# Reading an antibody interface with a bacterial DUF892 family protein

An arginine stood on a short loop between helices of the target, a bacterial DUF892 family protein. It offered a binder both a charged tip to pair with and a long side chain to lie against. Our starting antibody Fv met it with the third loop of its heavy chain.

The target sequence: MELQDHLHATLKGMMEAINTGATESLVAQIKKIDEIGEALGTEAPPMLRHYLEKRSYAKALDFLEGRDETAAPNC

The starting design: VH: QVELVQSGAEVKKPGESLKISCKGSGYTVTKDYIGWVRQAPGKGLEWMGEIFPKTSDTEYSPSFQGQVTISADKSISTAYLQWSSLKASDTAMYYCAREDNDIFALDYWGQGTLVTVSS VL: DIALTQPASVSGSPGQSITISCTGTSSHIGKLALVSWYQQHPGKAPKLMIYEASKRPSGVSNRFSGSKSGNTASLTISGLQAEDEADYYCSSPDFRRDRFVFGGGTKLTVL

In silico complex, binder last:
């Protein structure tokens, strides 16, 4: 599994867990996301790297799913 | 030792502009946000917004979006809160605080800047 | 619309334990898993007392403890002392909007 796909699955799982209140592992999930983001480094798309550095996890997930409202094209 | 030092108290009239500052020292501004918190006289704390100084990216509470501008100059480790036109309702204490990305908390606070806007 | 609800005031006598509650039901706050607590004396800046629901920063007395259950976080102060008289705020990240929210605050009176 490529690192970006692993990141996507982990982010999606974490945001779903937040939404359902199943947050016993939230700190561990955040640490895992940070690990994957570091491993991606400059291989990650610039906006994704930006969102992970800021810990903007909802925006990172939206980016990965093609729904990034805050990174709308320069229009 | 981490320290946040804010600019001094301000007495202003409605309609005037104002820019207050928050200078950090004792840490490297690399991955932590600087947040701004308002406290009206006798009232609670209100999170206004934040800036990520490394990139100058900002986020605002909906209540303050369009009402203030948050900015930073990372070369002098300073964040700013700015009004283009003050209102009497802007009378409050304003704190800056470091938002620590490892613990998701405001671990160091400036001393506060009292802003008084009176007609 | 995301609110953290705290009682307006609580009181206790010296040497007693008291608990201040913080309730949030929005899924945006992750059942307060990352709640933090702040103490504010009159005229002073707030001070971080608890982070990650139950962890104490260095230099904070072990008389202060934090916990959570369901949608409610609690700050417990044991061995209550006069200097504990202050305002207390809970706060949580809002995971959907990349920002913090504060509770309305609780005034603790030591009788």
């Amino acid at each position: 599994m490529e690192l970006q796909d692993h990141l996507h699955a982990t982010l999606k799982g974490m945001m779903e867990a937040i939404n359902t209140g199943a947050t016993e592992s939230l700190v561990a999930q955040i640490k895992k996301i940070d690990e994957i983001g570091e491993a991606l480094g400059t291989e990650a798309p610039p906006m994704l790297r930006h969102y992970l550095e800021k810990r903007s996890y909802a925006k990172a997930l939206d980016f990965l799913e093609g729904r990034d409202e805050t990174a709308a094209p320069n229009c | 030792q981490v320290e946040l030092v804010q600019s001094g108290a301000e007495v202003k009239k409605p309609g005037e502009s104002l820019k207050i500052s928050c200078k950090g020292s004792g840490y490297t501004v690399t991955k932590d946000y600087i947040g701004w918190v308002r406290q009206a006289p006798g009232k609670g704390l209100e999170w206004m917004g934040e800036i990520f100084p490394k990139t100058s990216d900002t986020e605002y509470s909906p209540s303050f979006q369009g009402q203030v501008t948050i900015s930073a100059d990372k070369s002098i480790s300073t964040a700013y809160l700015q009004w283009s036109s003050l209102k009497a309702s802007d009378t409050a204490m304003y704190y800056c605080a470091r938002e620590d990305n490892d613990i998701f908390a405001l671990d160091y606070w400036g001393q506060g800047t009292l802003v008084t806007v009176s007609s | 619309d995301i609110a953290l609800t705290q009682p307006a005031s609580v009181s206790g006598s010296p040497g007693q334990s008291i608990t201040i509650s913080c309730t949030g039901t929005s899924s945006h706050i992750g059942k307060l898993a990352l709640v933090s607590w702040y103490q504010q004396h009159p005229g002073k800046a707030p001070k971080l007392m608890i982070y990650e629901a139950s962890k104490r920063p260095s230099g904070v007395s072990n008389r202060f403890s934090g916990s959570k259950s369901g949608n409610t976080a609690s700050l417990t102060i044991s061995g209550l002392q006069a200097e504990d008289e202050a305002d207390y705020y809970c706060s949580s990240p809002d995971f959907r909007r990349d920002r913090f929210v504060f509770g309305g605050g609780t005034k603790l009176t030591v009788l």

Every structure and outcome here came from computer predictions judged at the interface, and none was measured. Binder residues carry HC or LC for the heavy or light chain, and all other residues are the target's. Numbering is sequential along each chain and follows no antibody scheme.

In the starting model that arginine, R55, paired with HC D102 and lay against HC N101 and HC F104. Next door, target E53 and K54 met aromatic and charged residues from CDR-H1 and CDR-H2. The light chain covered a greasier stretch that included I18, L26 and V27. We compared each candidate with the parent sequence, meaning the best design up to that point.

## LC H28L

LC H28L ranked about level with the parent sequence and was not kept. The histidine in CDR-L1 had only grazed I18, and leucine found no lasting partner. Although LC F95 picked up contact with I30, the substituted position itself seemed peripheral.

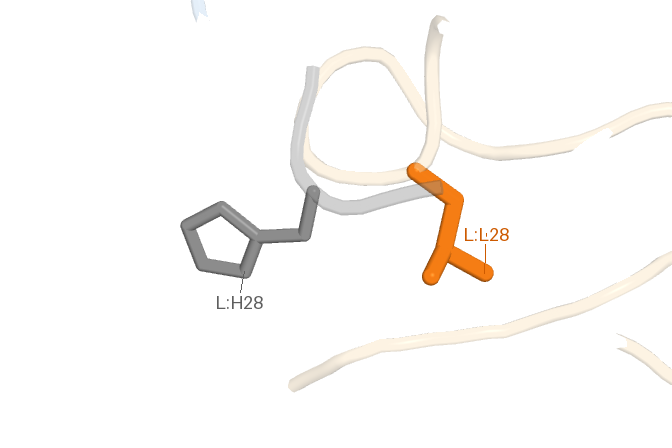
LC H28L, with the old binder overlaid on the new pose and no target residue near enough to draw, in the close-up colours of gray for old side chains, orange for new and blue for the target. Here and below, any dashes link polar atoms that lie close in one sampled model; the discussion ignores those that don't recur across predictions.

## HC N101D + LC G30R + LC L34G + LC F95G

The candidate HC N101D + LC G30R + LC L34G + LC F95G was a poorer predicted binder and was set aside. In the parent sequence, HC N101 and LC G30 made backbone hydrogen bonds to R55 and T23, while LC L34 and LC F95 rested on L26 and I18. The variant could not be placed reliably. Stripping hydrophobic side chains down to glycine plausibly hurt, but no single substitution could be blamed.

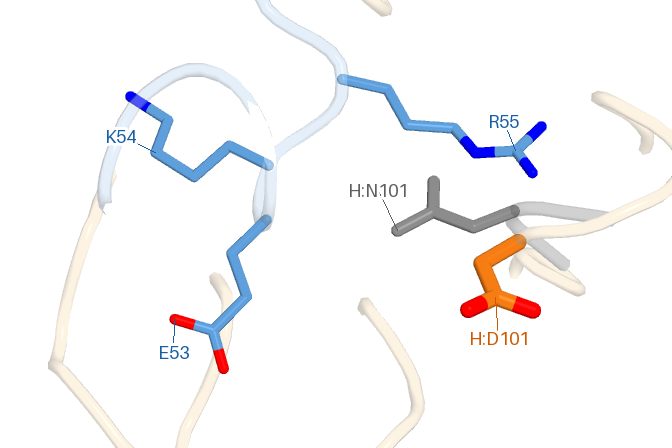
HC N101D, overlaid on the earlier design's pose, beside target E53, K54 and R55.

## LC S27N

With LC S27N, predicted affinity hardly moved, and the parent sequence stayed. Serine in CDR-L1 had rested against N19, whereas asparagine only brushed I18. The N19 contact from this position apparently mattered little.

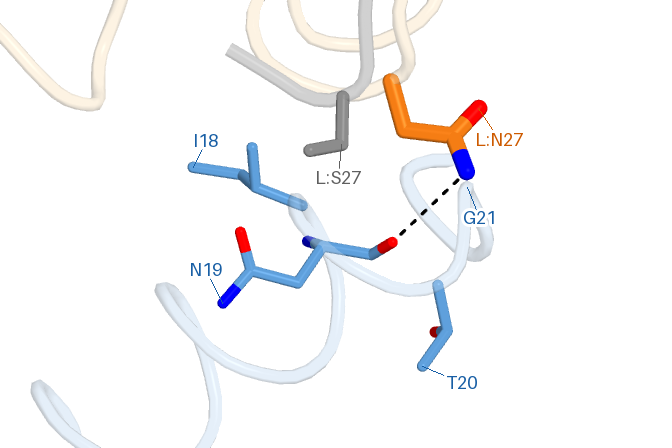
LC S27N with target I18, N19, T20 and G21.

## HC T55S

HC T55S was expected to enhance affinity, and it entered the parent sequence. Threonine in CDR-H2 had leaned on H50; serine, smaller by a methyl group, lay against C75 at the target's end. HC K54 also reached C75, and HC Y33 gained a hydrogen bond to S56. Removing the branch may have let the neighbouring loops settle more comfortably.

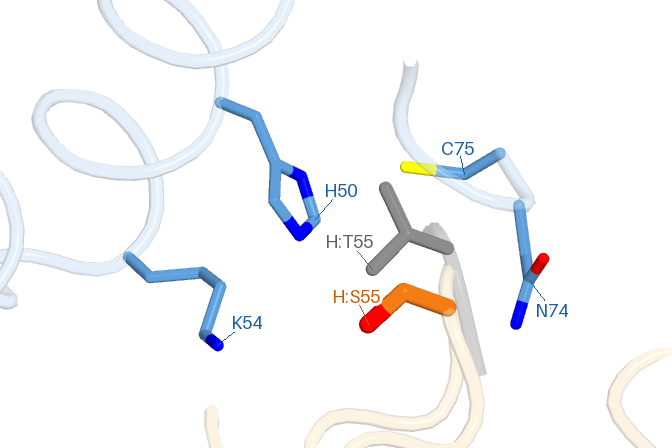
HC T55S among target H50, K54, N74 and C75.

## LC D98Y

LC D98Y was predicted to destabilize the complex severely and was dropped. The aspartate in CDR-L3 had hydrogen-bonded to S56 and formed a salt bridge with K59. Tyrosine instead touched and hydrogen-bonded to R55, while the links from HC Y33 to S56 and HC K54 to C75 disappeared. A bulky neutral ring seemed a poor exchange for a compact acid facing a lysine.

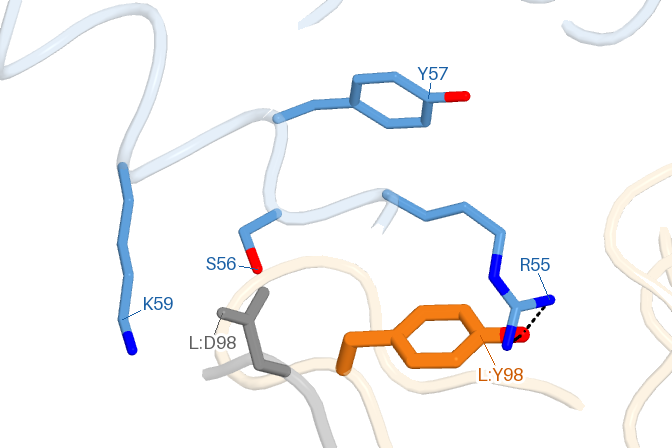
LC D98Y with target R55, S56, Y57 and K59.

## HC F104Y

HC F104Y ranked worse, so phenylalanine remained. That CDR-H3 ring had nestled against I30, R55 and Y57. Tyrosine still met I30 and R55 and added hydrogen bonds to R55 and Y57, but HC Y33 lost its bond to S56 and HC S55 left C75. A hydroxyl must shed water to enter an interface, and the new bonds may not have repaid that cost.

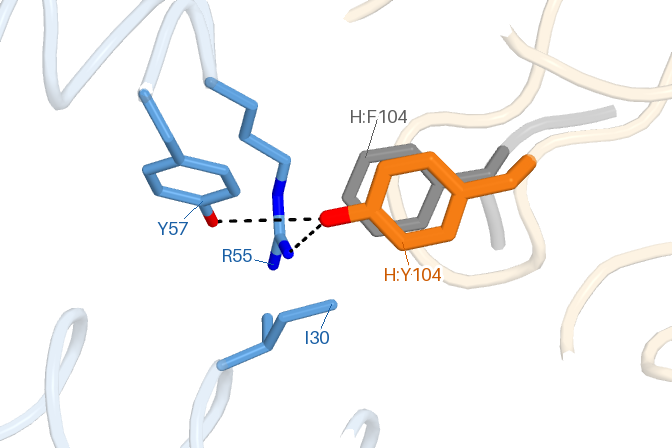
HC F104Y against target I30, R55 and Y57.

## HC F52K

The HC F52K candidate was expected to be a far weaker binder and went no further. Phenylalanine in CDR-H2 had lain across target E53 and K54, but the lysine variant gave no trustworthy arrangement to inspect. Although lysine could in principle pair with E53, losing the broad ring probably counted for more.

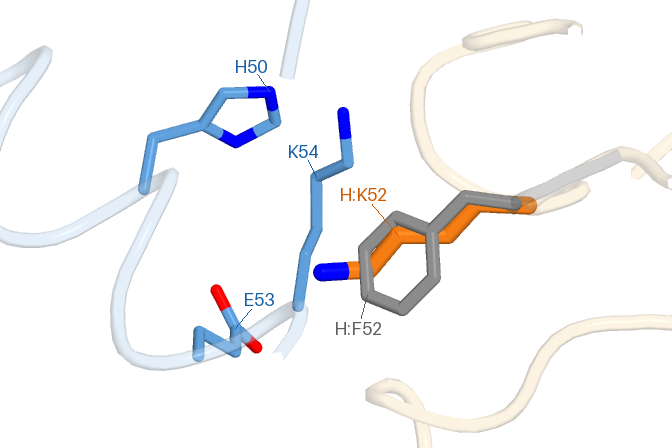
HC F52K, overlaid on the earlier design's pose, near target H50, E53 and K54.

## LC K31Q

LC K31Q gave a better predicted binder and was carried forward. Lysine in CDR-L1 had touched G21 and hydrogen-bonded to its backbone. Glutamine lay against I18, while LC I29 took over contact with G21 and LC R96 gained a hydrogen bond to N19. A neutral side chain may have suited the hydrophobic surface around I18 better than a charged one.

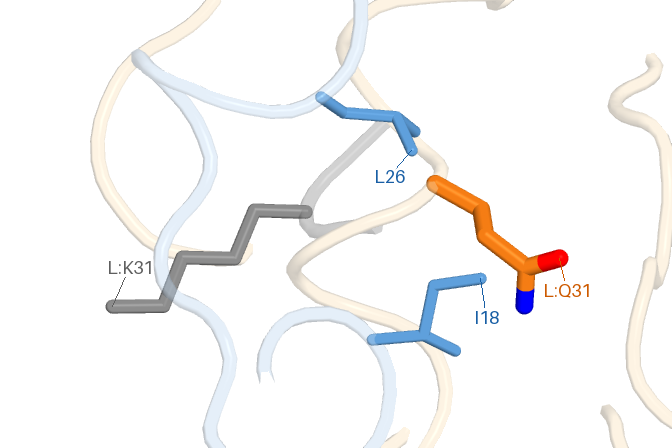
LC K31Q with target I18 and L26, the old binder overlaid on the new pose.

## HC N101L + LC E52M + LC R96I + LC R99I

Together, HC N101L + LC E52M + LC R96I + LC R99I were predicted to stabilize the complex, and all four joined the parent sequence. HC L101 preserved the backbone hydrogen bond and packing with R55 and also reached target K54. In CDR-L2, LC M52 covered V27 as the glutamate had. In CDR-L3, LC I96 traded a hydrogen bond to N19 for packing against I18 and N19, while LC position 99 had no persistent partner before or after.

The gain came despite losing the bond from HC Y33 to S56 and the contact from LC I29 to G21. Putting nonpolar side chains against nonpolar surface was a likely reason, though the credit belonged to the group.

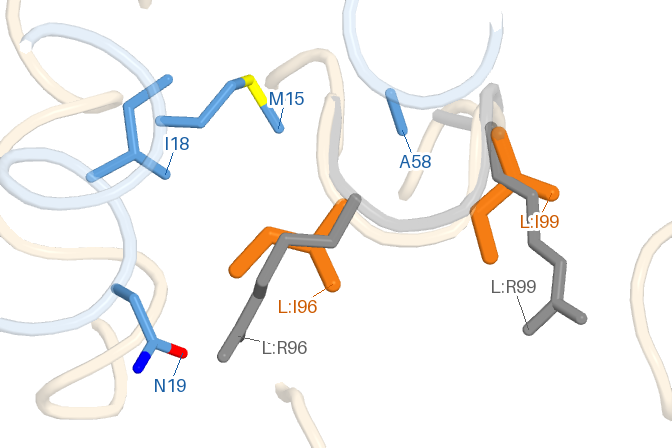
LC R96I + LC R99I with target M15, I18, N19 and A58.

## LC G30V

LC G30V left expected affinity essentially unchanged and was not adopted. The glycine backbone in CDR-L1 had hydrogen-bonded to T23, and valine made no consistent contact. That bond seemed dispensable, though the contacts did not show why.

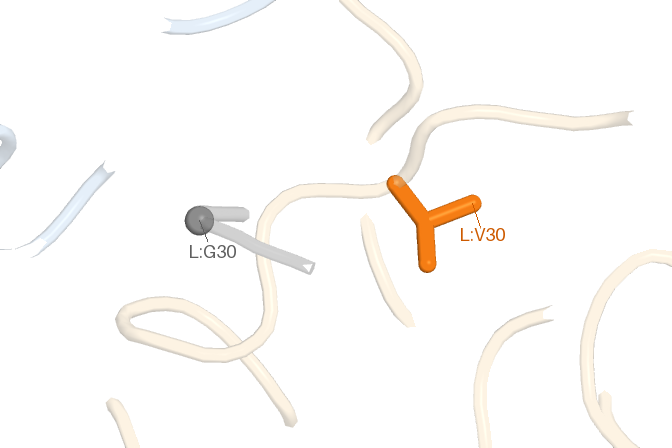
LC G30V, with the old binder overlaid on the new pose and no target residue close enough to show.

## HC F104D + LC Q31L + LC L34I + LC D98Q

The combination HC F104D + LC Q31L + LC L34I + LC D98Q ranked far worse and was discarded. Its placement on the target was uncertain, leaving only the old contacts to guide us. HC F104 had covered I30 and R55, LC Q31 and LC L34 had met I18 and L26, and LC D98 had paired with K59. Losing the ring and neutralizing the acid were plausible causes, but their effects could not be separated from the rest.

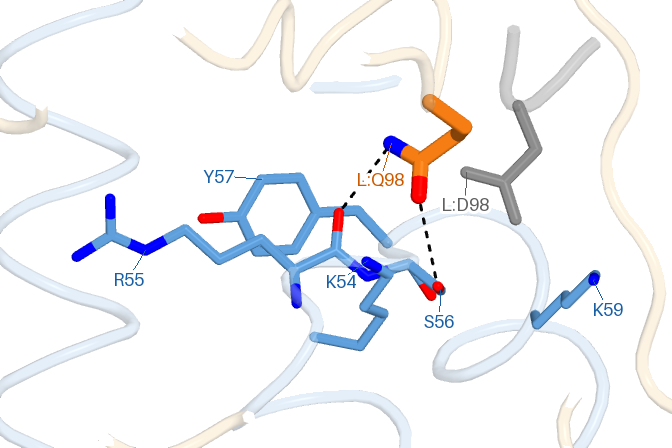
LC D98Q with target K54, R55, S56, Y57 and K59.

## HC F52R

HC F52R was expected to reduce affinity sharply, and the parent sequence stood. Where phenylalanine had covered target E53 and K54, arginine scarcely reached E53. HC Y33 lost its hydrogen bond to the target backbone, HC K54 its salt bridge with E53, and HC D57 its bond to H50. A new salt bridge from HC E59 to target K54 did not compensate. The ring appeared to support the polar contacts around it.

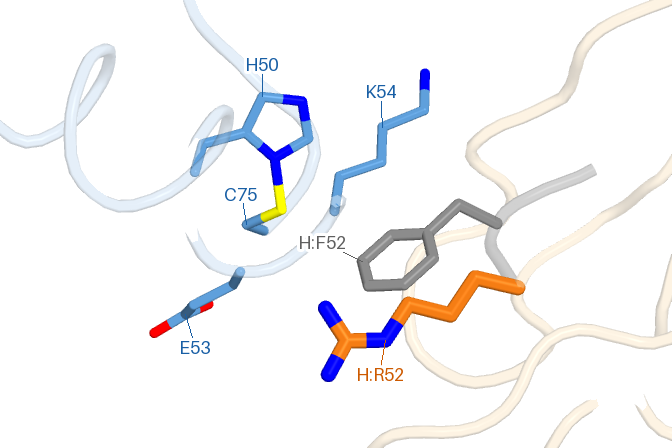
HC F52R near target H50, E53, K54 and C75.

## HC Y33I

HC Y33I made a poorer predicted binder and was not retained. Tyrosine in CDR-H1 had both lain along target K54 and hydrogen-bonded to its backbone. Isoleucine, shorter and without a hydroxyl, only skimmed that residue, which probably explained the decline. Elsewhere, HC E59 paired with target K54 and LC I29 met G21, while LC I96 lost N19.

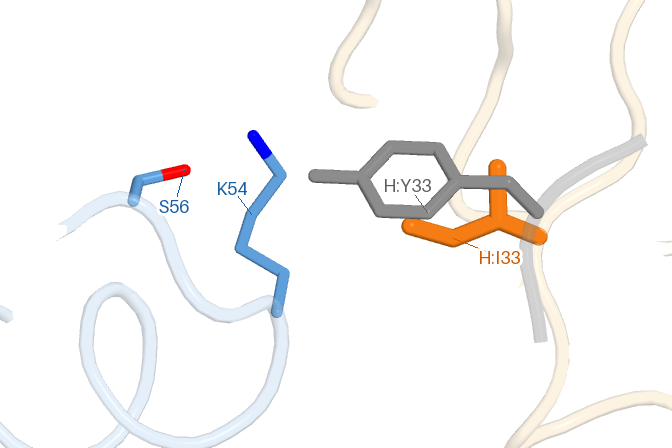
HC Y33I beside target K54 and S56.

## HC S55T

Restoring threonine through HC S55T ranked worse, so serine stayed. By now serine only lightly touched target H50, K54 and N74. Threonine pressed against H50 again, and LC I96 lost contact with N19. Serine had thus been favored in both backgrounds, even without firm contact with C75, suggesting that its small size mattered more than any particular partner.

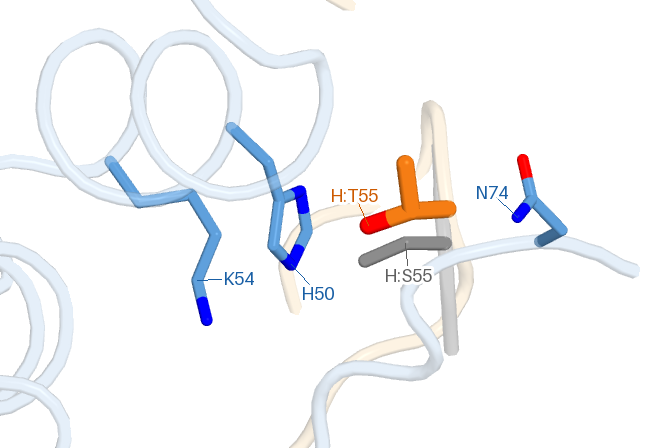
HC S55T with target H50, K54 and N74.

## HC K54H + HC S55Y + HC D102V + LC F95I

The candidate HC K54H + HC S55Y + HC D102V + LC F95I was expected to be a weaker binder and was left behind. HC H54 gave up the salt bridge to E53, and HC V102 exchanged the one to R55 for packing against V27 and R55. HC Y55 spread over target H50, E53 and K54, with hydrogen bonds to E53 and N74. LC I95 met M15 and I18, where phenylalanine had spanned I18, I30 and Y57.

The whole binder shifted, gaining contacts around I18, G21 and L26 while HC L101 and HC F104 loosened their hold near R55. The new packing apparently could not replace what was lost, though no substitution was tested alone.

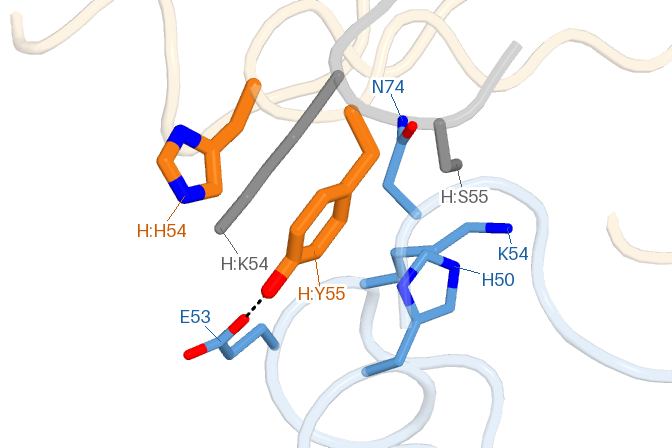
HC S55Y + HC K54H with target H50, E53, K54 and N74.

## HC L101H

HC L101H was predicted to destabilize the complex, so leucine was kept. Histidine in CDR-H3 maintained the R55 contacts and added hydrogen bonds to R55 and the E53 backbone. However, it no longer lay against target K54, and LC I96 lost N19. Nonpolar cover along the target's long side chains seemed more useful here than extra polar bonds.

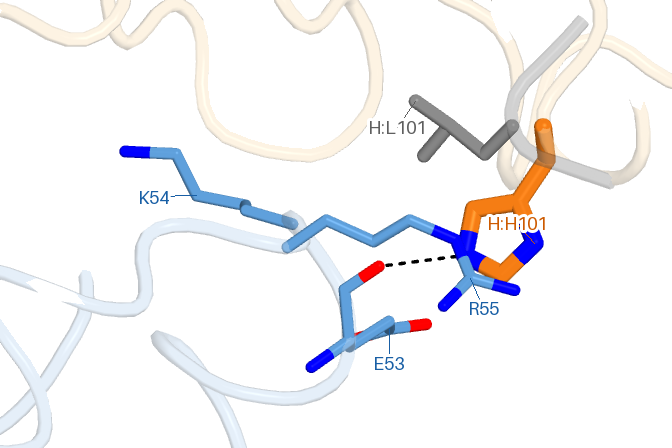
HC L101H beside target E53, K54 and R55.

## HC F52P

HC F52P was a far poorer predicted binder and was rejected. Proline still touched target K54 but not E53. The salt bridge from HC K54 to E53 vanished, as did packing from HC L101 to target K54 and from LC F95 to I18. New contacts by HC Y33, HC D57 and HC E59 did not make up for this. Like lysine and arginine, proline lacked the flat aromatic face that this spot seemed to favor.

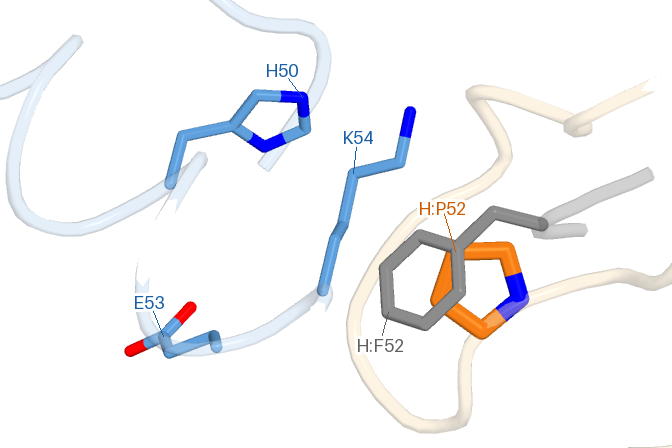
HC F52P with target H50, E53 and K54.

## HC T55S + HC N101L + LC K31Q + LC E52M + LC R96I + LC R99I

The best design overall carried these six substitutions. It ranked far better than the start, and its interface was predicted with confidence.

The final design: VH: QVELVQSGAEVKKPGESLKISCKGSGYTVTKDYIGWVRQAPGKGLEWMGEIFPKSSDTEYSPSFQGQVTISADKSISTAYLQWSSLKASDTAMYYCAREDLDIFALDYWGQGTLVTVSS VL: DIALTQPASVSGSPGQSITISCTGTSSHIGQLALVSWYQQHPGKAPKLMIYMASKRPSGVSNRFSGSKSGNTASLTISGLQAEDEADYYCSSPDFIRDIFVFGGGTKLTVL

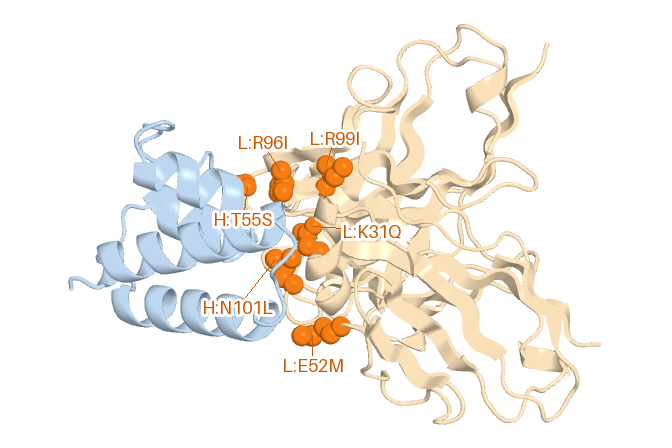
The whole final complex, with the target in pale blue, the binder in pale orange and side chains that differ from the start as orange spheres.

## What the predictions favored

So what did this target want? Around its E53, K54 and R55, the predictions favored aromatic cover: phenylalanine at HC 52 and HC 104, and tyrosine at HC 33. Complementary charges surrounded those rings. Aspartate at LC 98, facing K59, had the most direct support. HC K54, HC D57, HC E59 and HC D102 also formed modelled salt bridges, though none was changed on its own.

The predictions also preferred a small serine at HC 55, leucine at HC 101 and neutral glutamine at LC 31. Over target I18, L26, V27 and I30 they favored nonpolar side chains at LC 34, 52, 95 and 96, on evidence from grouped substitutions. LC 27, 28 and 30 were indifferent to the single changes tried.

The predictions argued against removing the central rings, replacing the acid at LC 98 with a bulky neutral residue, and trading nonpolar packing at HC 101 or HC 104 for additional hydrogen bonds.